Engineer: The target is a cyclic-phosphate processing receiver domain-containing protein from Paenibacillus alba, possibly just one domain of it.

Target sequence: MKANIYLDDLRDCPEGFIVARTFEEAIQYFKRYTIEILSLDHDLGEDENGNELPNGYDFVKYFCENGLRASKIFLHTDNPVSAASTFKLLSKSVQL

Starting minibinder: NPIEVILNPSFKDGEKKEHLKIKNINDEGKVYYTLKVDESEEEIKFKNLSDLIKALEILKEKLSEEGKKDIQIIINGLKELKEELEQ

In silico complex, binder last:
């Protein structure tokens, strides 16, 4: 079963996507579905104590290290530095 | 079957907010890049990262000072990628 994932702690997803609000939710969707499009935000919020939750870059590290697959990976964050860093990581990891 | 990583940063050109679309495409081991400056324009294909970077440098010089700063962040990241791939 195929799905498109929008990883974002706050924003609503576009039509045709399933929202994942956290790192862990995204992992569960990768276990359940064949993911065609993955769209990532960087900032995924904080816990109740103000500690940062795992972010989009952390997810991409997990993604690469565990052989997860997607046909298209969009970096939809408004932070250009984070977007560039994540783009670099994905590009190196796939041996492009 | 190609794998695409898509970066869609914004930049300012005067008062307008414009978008770039930069793709790194791996088609069964054949790696190339594309650049699209505006949704109405066709994608430009580049065989290597150096040529993509040169094209962005040219675009940057046409922009406002604020737009130059936005594009420079992307250029710096691509230059870092280029150096890491050459090691």
């Amino acid at each position: 079963m195929k799905a498109n994932i929008y990883l974002d702690d706050l924003r609503d997803c576009p039509e045709g996507f399933i929202v994942a609000r956290t790192f862990e939710e995204a992992i569960q969707y990768f276990k359940r579905y064949t993911i065609e499009i993955l769209s990532l935000d960087h900032d995924l919020g904080e816990d109740e104590n103000g500690n940062e939750l795992p972010n989009g870059y952390d997810f991409v590290k997990y993604f690469c290290e565990n052989g997860l697959r997607a046909s298209k990976i969009f970096l939809h964050t408004d932070n250009p530095v984070s977007a560039a860093s994540t783009f670099k990581l994905l590009s190196k990891s796939v041996q492009l | 079957n190609p794998i695409e990583v898509i970066l869609n940063p914004s930049f300012k050109d005067g008062e307008k907010k414009e978008h770039l679309k930069i793709k790194n495409i791996n088609d069964e081991g054949k790696v190339y890049y594309t650049l699209k400056v505006d949704e109405s324009e066709e994608e430009i294909k580049f065989k290597n990262l150096s040529d993509l970077i040169k094209a962005l440098e040219i675009l940057k010089e046409k922009l406002s000072e604020e737009g130059k700063k936005d594009i420079q962040i992307i250029i710096n990241g691509l230059k870092e990628l280029k150096e890491e791939l050459e090691q």

How does this design sit?

Analyst: All structures and outcomes here are computed predictions, not experimental measurements. The binder's first strand pairs with a target strand, E4 and I6 making backbone hydrogen bonds to target S71, I73 and L75. Binder V5, L7, I22, N24, L78 and L81 gather around target F87, on a neighbouring helix. From the binder's second helix, E80 forms a salt bridge with target K88, and E84 with both K88 and K92.

Engineer: Taking that as the parent sequence, what does I3→N + I74→V do?

Analyst: It is predicted to diminish binding sharply. Binder I3, in a loop, only grazes target A70 and S71, and binder I74, in the second helix, grazes target P80. The candidate cannot be placed reliably, which such faint contacts don't explain.

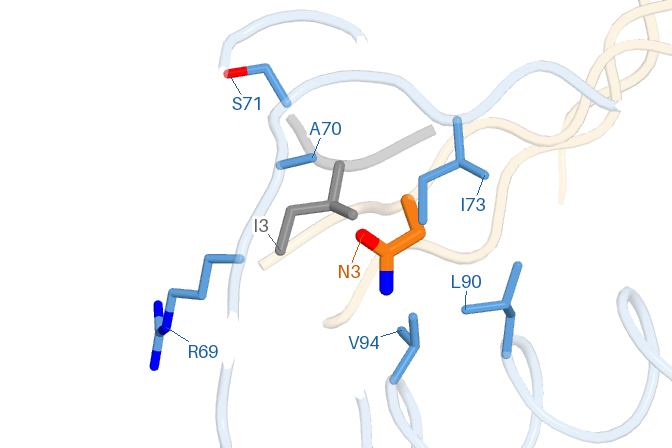
Binder I3→N near target A70, S71 and V94, with the old side chain gray, the new one orange and target residues blue. Here and below, any dashes link polar atoms that lie close in one sampled model; a bond that most other predictions lack is treated as absent in the text.

Engineer: What about E84→Q?

Analyst: Predicted binding diminishes. Glutamine still rests against target K92 but, being neutral, loses the salt bridges to K88 and K92. The negative charge probably matters here.

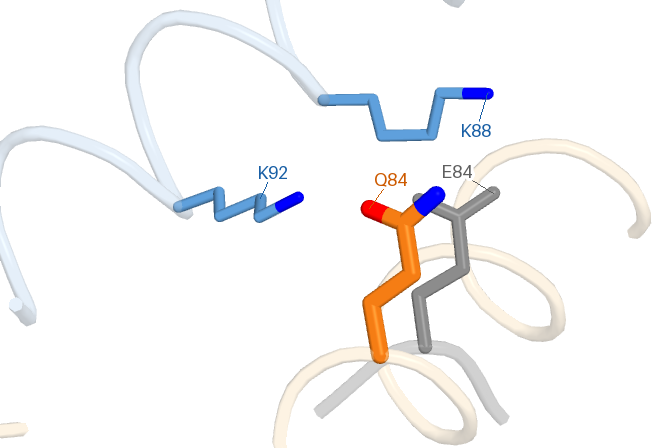
Binder E84→Q beside target K88 and K92.

Engineer: And E4→R + I6→V, in the first strand?

Analyst: The pair is predicted to diminish binding greatly. The backbone hydrogen bonds survive, but valine touches target F74 without reaching K72, and arginine puts a positive charge against that same lysine. Repulsion, lost packing or both could be responsible.

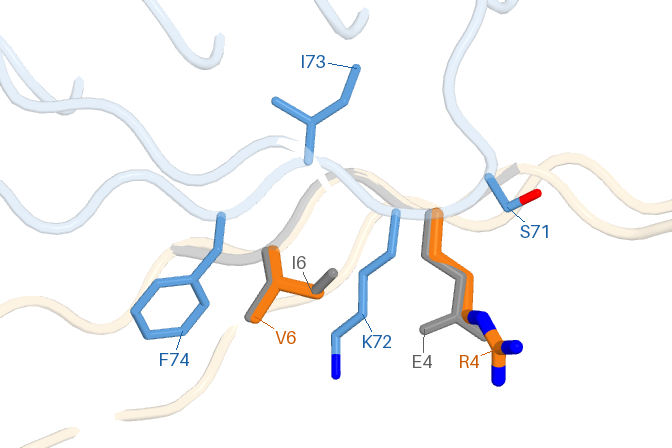
Binder E4→R + I6→V along target S71, K72, I73 and F74.

Engineer: How does V5→E + E84→M fare?

Analyst: Binding is expected to diminish steeply, and no dependable bound arrangement emerges. Binder V5 lies against target F87 and L90, a greasy spot likely to resist a charge, while methionine cannot keep the salt bridges of binder E84. Either substitution could contribute.

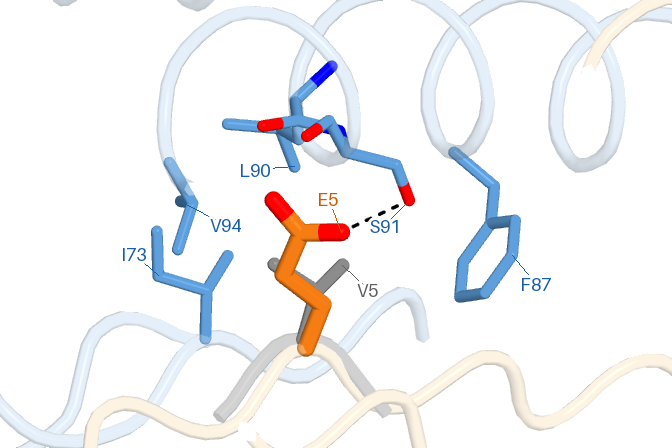
Binder V5→E among target I73, F87 and L90.

Engineer: What happens with E80→T?

Analyst: Predicted binding is essentially unchanged. Threonine trades the salt bridge to target K88 for simple packing, so this charge seems dispensable, perhaps because binder E84 also pairs with that lysine. The parent sequence keeps E80.

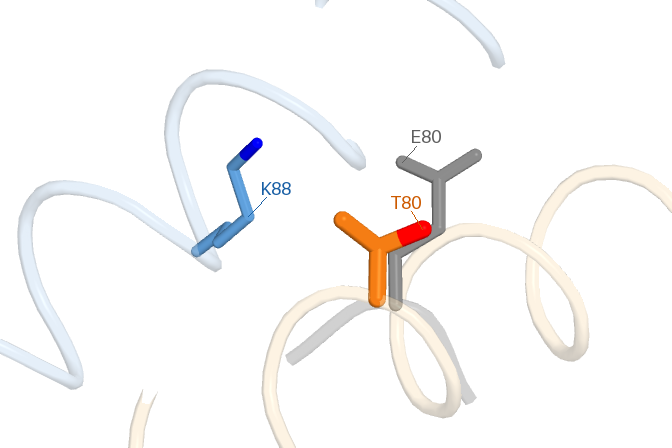
Binder E80→T next to target K88.

Engineer: And I22→L + L81→K, in the second strand and second helix?

Analyst: That candidate is predicted to diminish binding severely, with no trustworthy placement. Both original residues touch target F87, and binder L81 also meets target K88, S91 and K92. A lysine between an aromatic ring and other lysines looks unfavorable, though its effect isn't isolated.

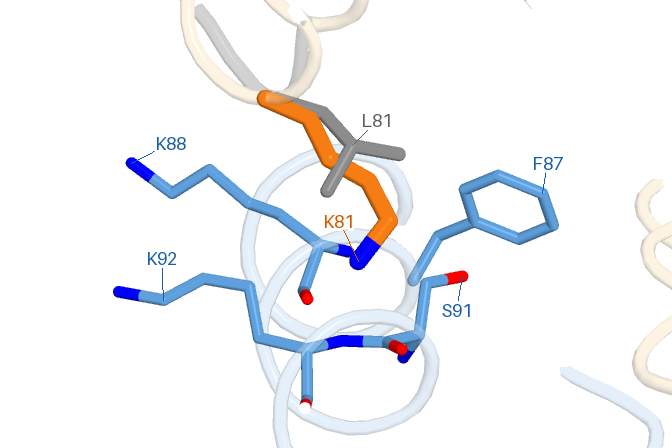
Binder L81→K, laid onto the parent sequence's pose, with target F87, K88, S91 and K92.

Engineer: What comes of I6→Y + N8→W, both in the first strand?

Analyst: They diminish predicted binding. Tyrosine keeps isoleucine's contacts, while tryptophan only skims target L75 through D78, where asparagine skimmed L75. Binder E4 loses its backbone bond to target S71, so the bulky rings may disturb the strand pairing.

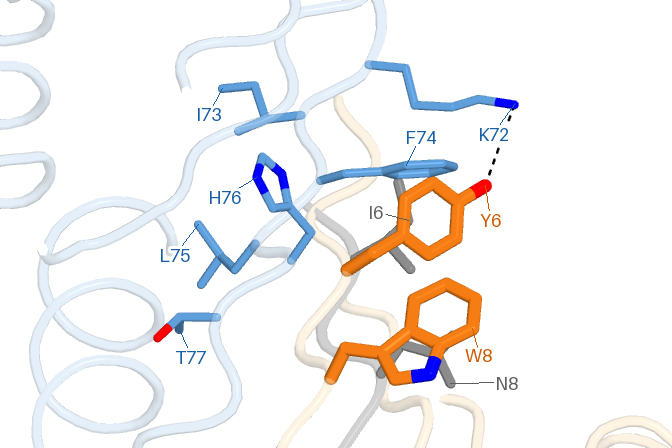
Binder I6→Y + N8→W along target K72 through T77.

Engineer: How about N8→L + N24→E?

Analyst: This candidate is predicted to boost binding and becomes the parent sequence. Leucine settles against target F74, a contact asparagine lacked. In the second strand, the longer glutamate keeps the contact with target F87 and the hydrogen bond to S91, and adds a bond to Q95. Binder N26 and L85 also gain contacts across target V94 to L96. Either substitution may supply the benefit.

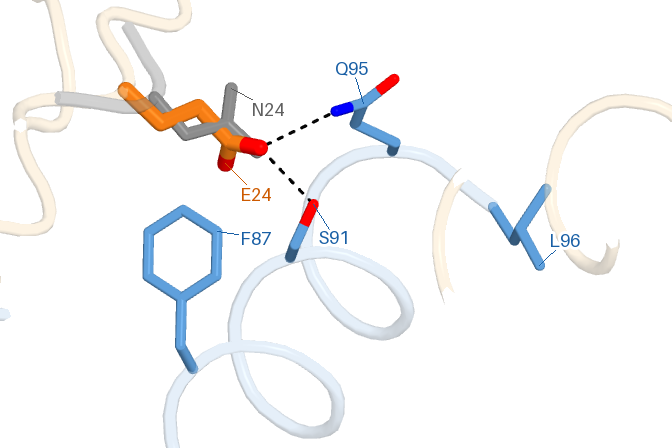
Binder N24→E with target F87, S91, Q95 and L96.

Engineer: From there, what does I3→S + E24→F do?

Analyst: Modelled binding diminishes sharply. Serine gains hydrogen bonds to the backbone of target S71, but phenylalanine, though lying against target F87 and S91, cannot hydrogen-bond to S91 or Q95. Binder Y33 loses its bond to target Q95 too. Losing that polar network plausibly outweighs the gain.

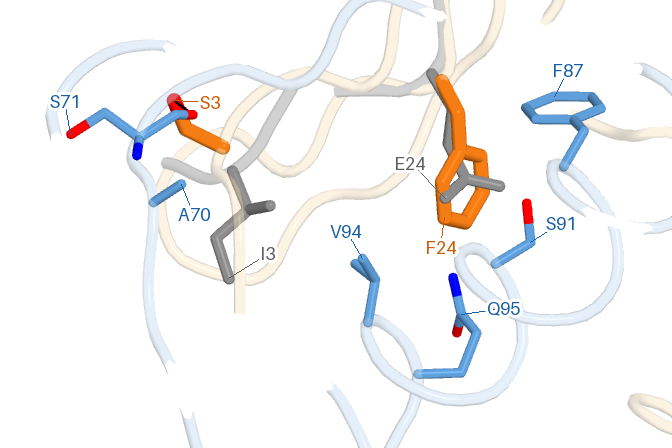
Binder I3→S + E24→F with target S71, F87, S91 and Q95.

Engineer: And I3→Q + V5→I?

Analyst: Together they are predicted to boost binding, and both carry forward. Binder Q3 makes a backbone hydrogen bond with target S71, which isoleucine hardly reached. Binder I5 meets target F87 and L90 as valine did, and its extra carbon may fill the space better. Serine made the same backbone bond in the previous candidate, so that bond alone guarantees nothing.

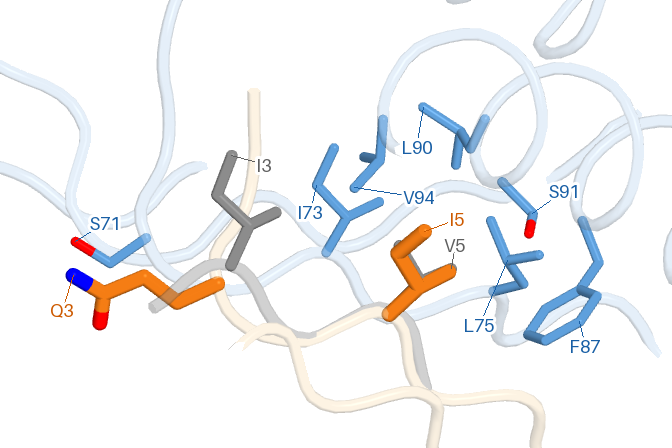
Binder I3→Q + V5→I with target S71, F87 and L90.

Engineer: What about P9→L, in the first strand?

Analyst: It boosts predicted binding and joins the parent sequence. Proline had no lasting contact, whereas leucine nestles against target T77, D78, N79 and P80. Binder L8 and S10 also gain backbone hydrogen bonds to target T77. Proline restricts the backbone and suits strands poorly, so replacing it probably lets the pairing extend.

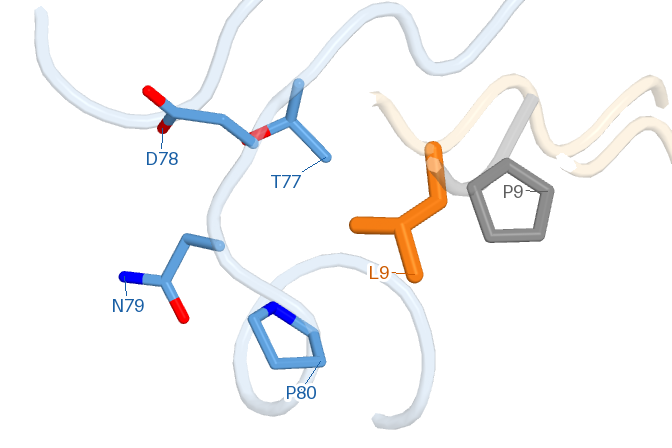
Binder P9→L beside target T77, D78, N79 and P80.

Engineer: How does I6→D + E24→V compare?

Analyst: Binding is predicted to diminish. Aspartate preserves the backbone bonds but sets a charge against target F74. Valine touches target F87, S91 and V94 while giving up glutamate's hydrogen bonds to S91 and Q95. Both changes could carry a cost.

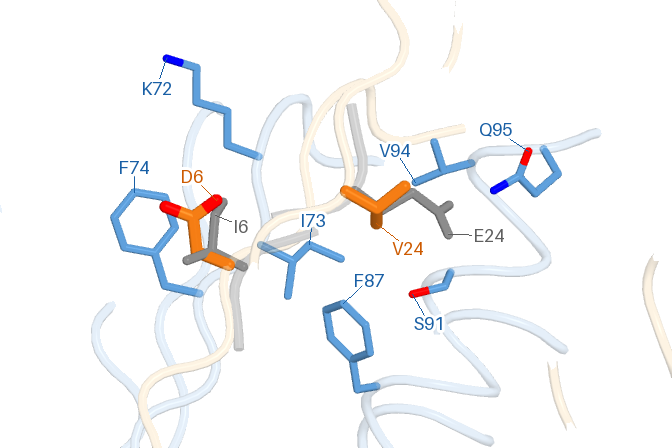
Binder I6→D + E24→V with target F74, F87, S91 and Q95.

Engineer: And I22→M?

Analyst: Expected binding stays about level. Methionine leans on target F87 just as isoleucine does, suggesting some latitude in hydrophobic shape here. The parent sequence retains I22.

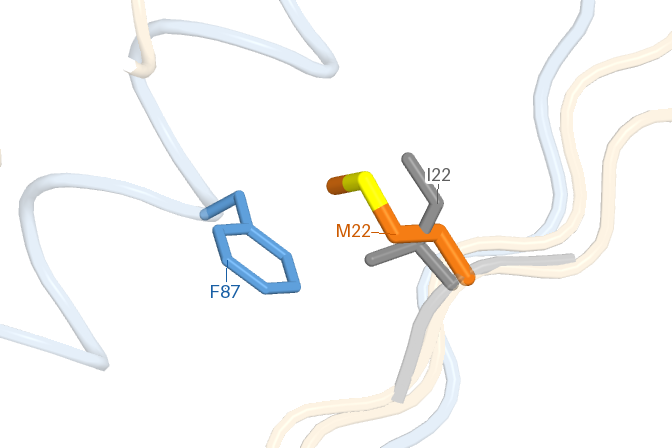
Binder I22→M against target F87.

Engineer: What does D70→T do, in the second helix?

Analyst: It makes no appreciable difference to predicted binding and isn't kept. Both side chains touch target P80, so that contact apparently needs no charge.

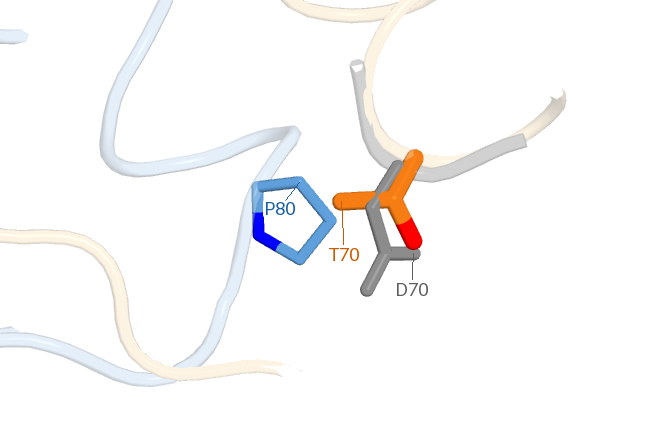
Binder D70→T beside target P80.

Engineer: How about L78→E, in the same helix?

Analyst: This substitution is predicted to diminish binding drastically. Leucine belongs to the cluster around target F87, and with glutamate the binder finds no reliable position. Burying a charge probably disrupts that cluster or the binder's own fold.

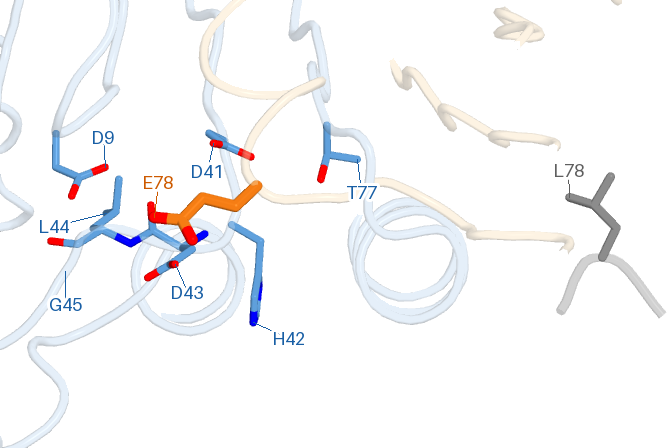
Binder L78→E, laid onto the parent sequence's pose, with target residues including D41, H42, D43 and T77.

Engineer: And I5→V + E24→L?

Analyst: Predicted binding diminishes. Valine still meets target F87 and L90, with less bulk. Leucine touches target F87, S91, V94 and Q95 but loses the hydrogen bonds, again suggesting that packing cannot replace them, although the smaller valine may share the blame.

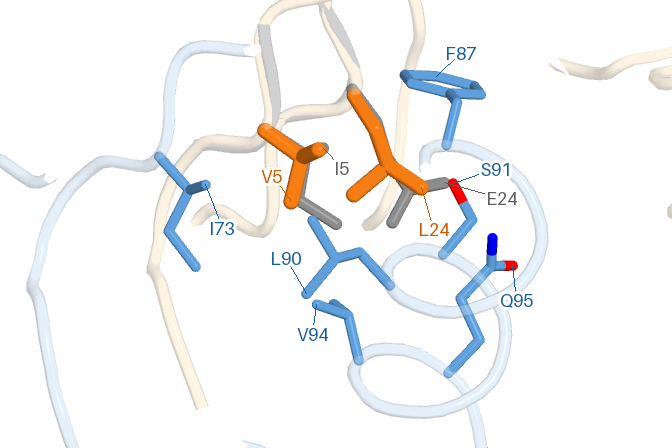
Binder I5→V + E24→L with target F87, L90, S91 and Q95.

Engineer: Which design comes out best overall?

Analyst: The one carrying I3→Q + V5→I + N8→L + P9→L + N24→E. It is predicted to bind far better than the starting design, with a confidently modelled interface.

Final sequence: NPQEIILLLSFKDGEKKEHLKIKEINDEGKVYYTLKVDESEEEIKFKNLSDLIKALEILKEKLSEEGKKDIQIIINGLKELKEELEQ

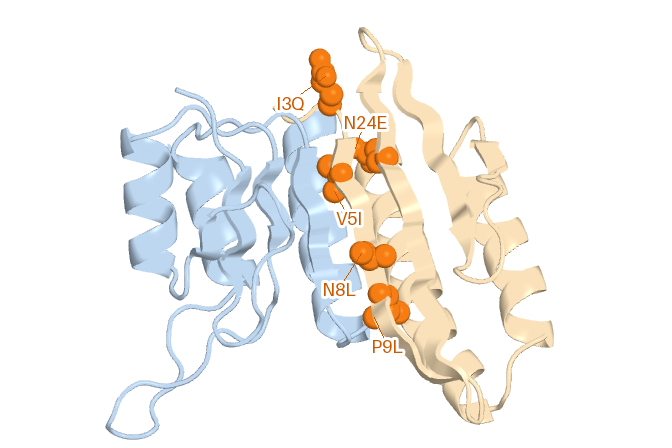
The whole final complex, with the target pale blue, the binder pale orange and side chains that differ from the start as orange spheres.

Engineer: So what does this target want from a binder?

Analyst: The predictions favor extended backbone pairing with target S71 through T77, running from binder position 3 to 10, with leucine rather than proline at 9. Along it, the best design sets binder E4 against target K72 and binder I6 against target F74, and carries Q3 and L8.

They also favor a hydrophobic cluster around target F87, built from binder I5, L7, I22, L78 and L81, with methionine tolerated at 22. At its rim they prefer polar partners: binder E24 hydrogen-bonding to target S91 and Q95, and binder E84 pairing with target K88 and K92. The acids at binder 70 and 80 can each give way to threonine.

They disfavor charge inside the cluster, at binder 5, 78 or 81, losing the acid at 84, and hydrophobic replacements at 24. Candidates replacing binder E4 or I6 also lose predicted binding. Of these warnings, only those for 78 and 84 rest on single substitutions; the others are inferred from pairs.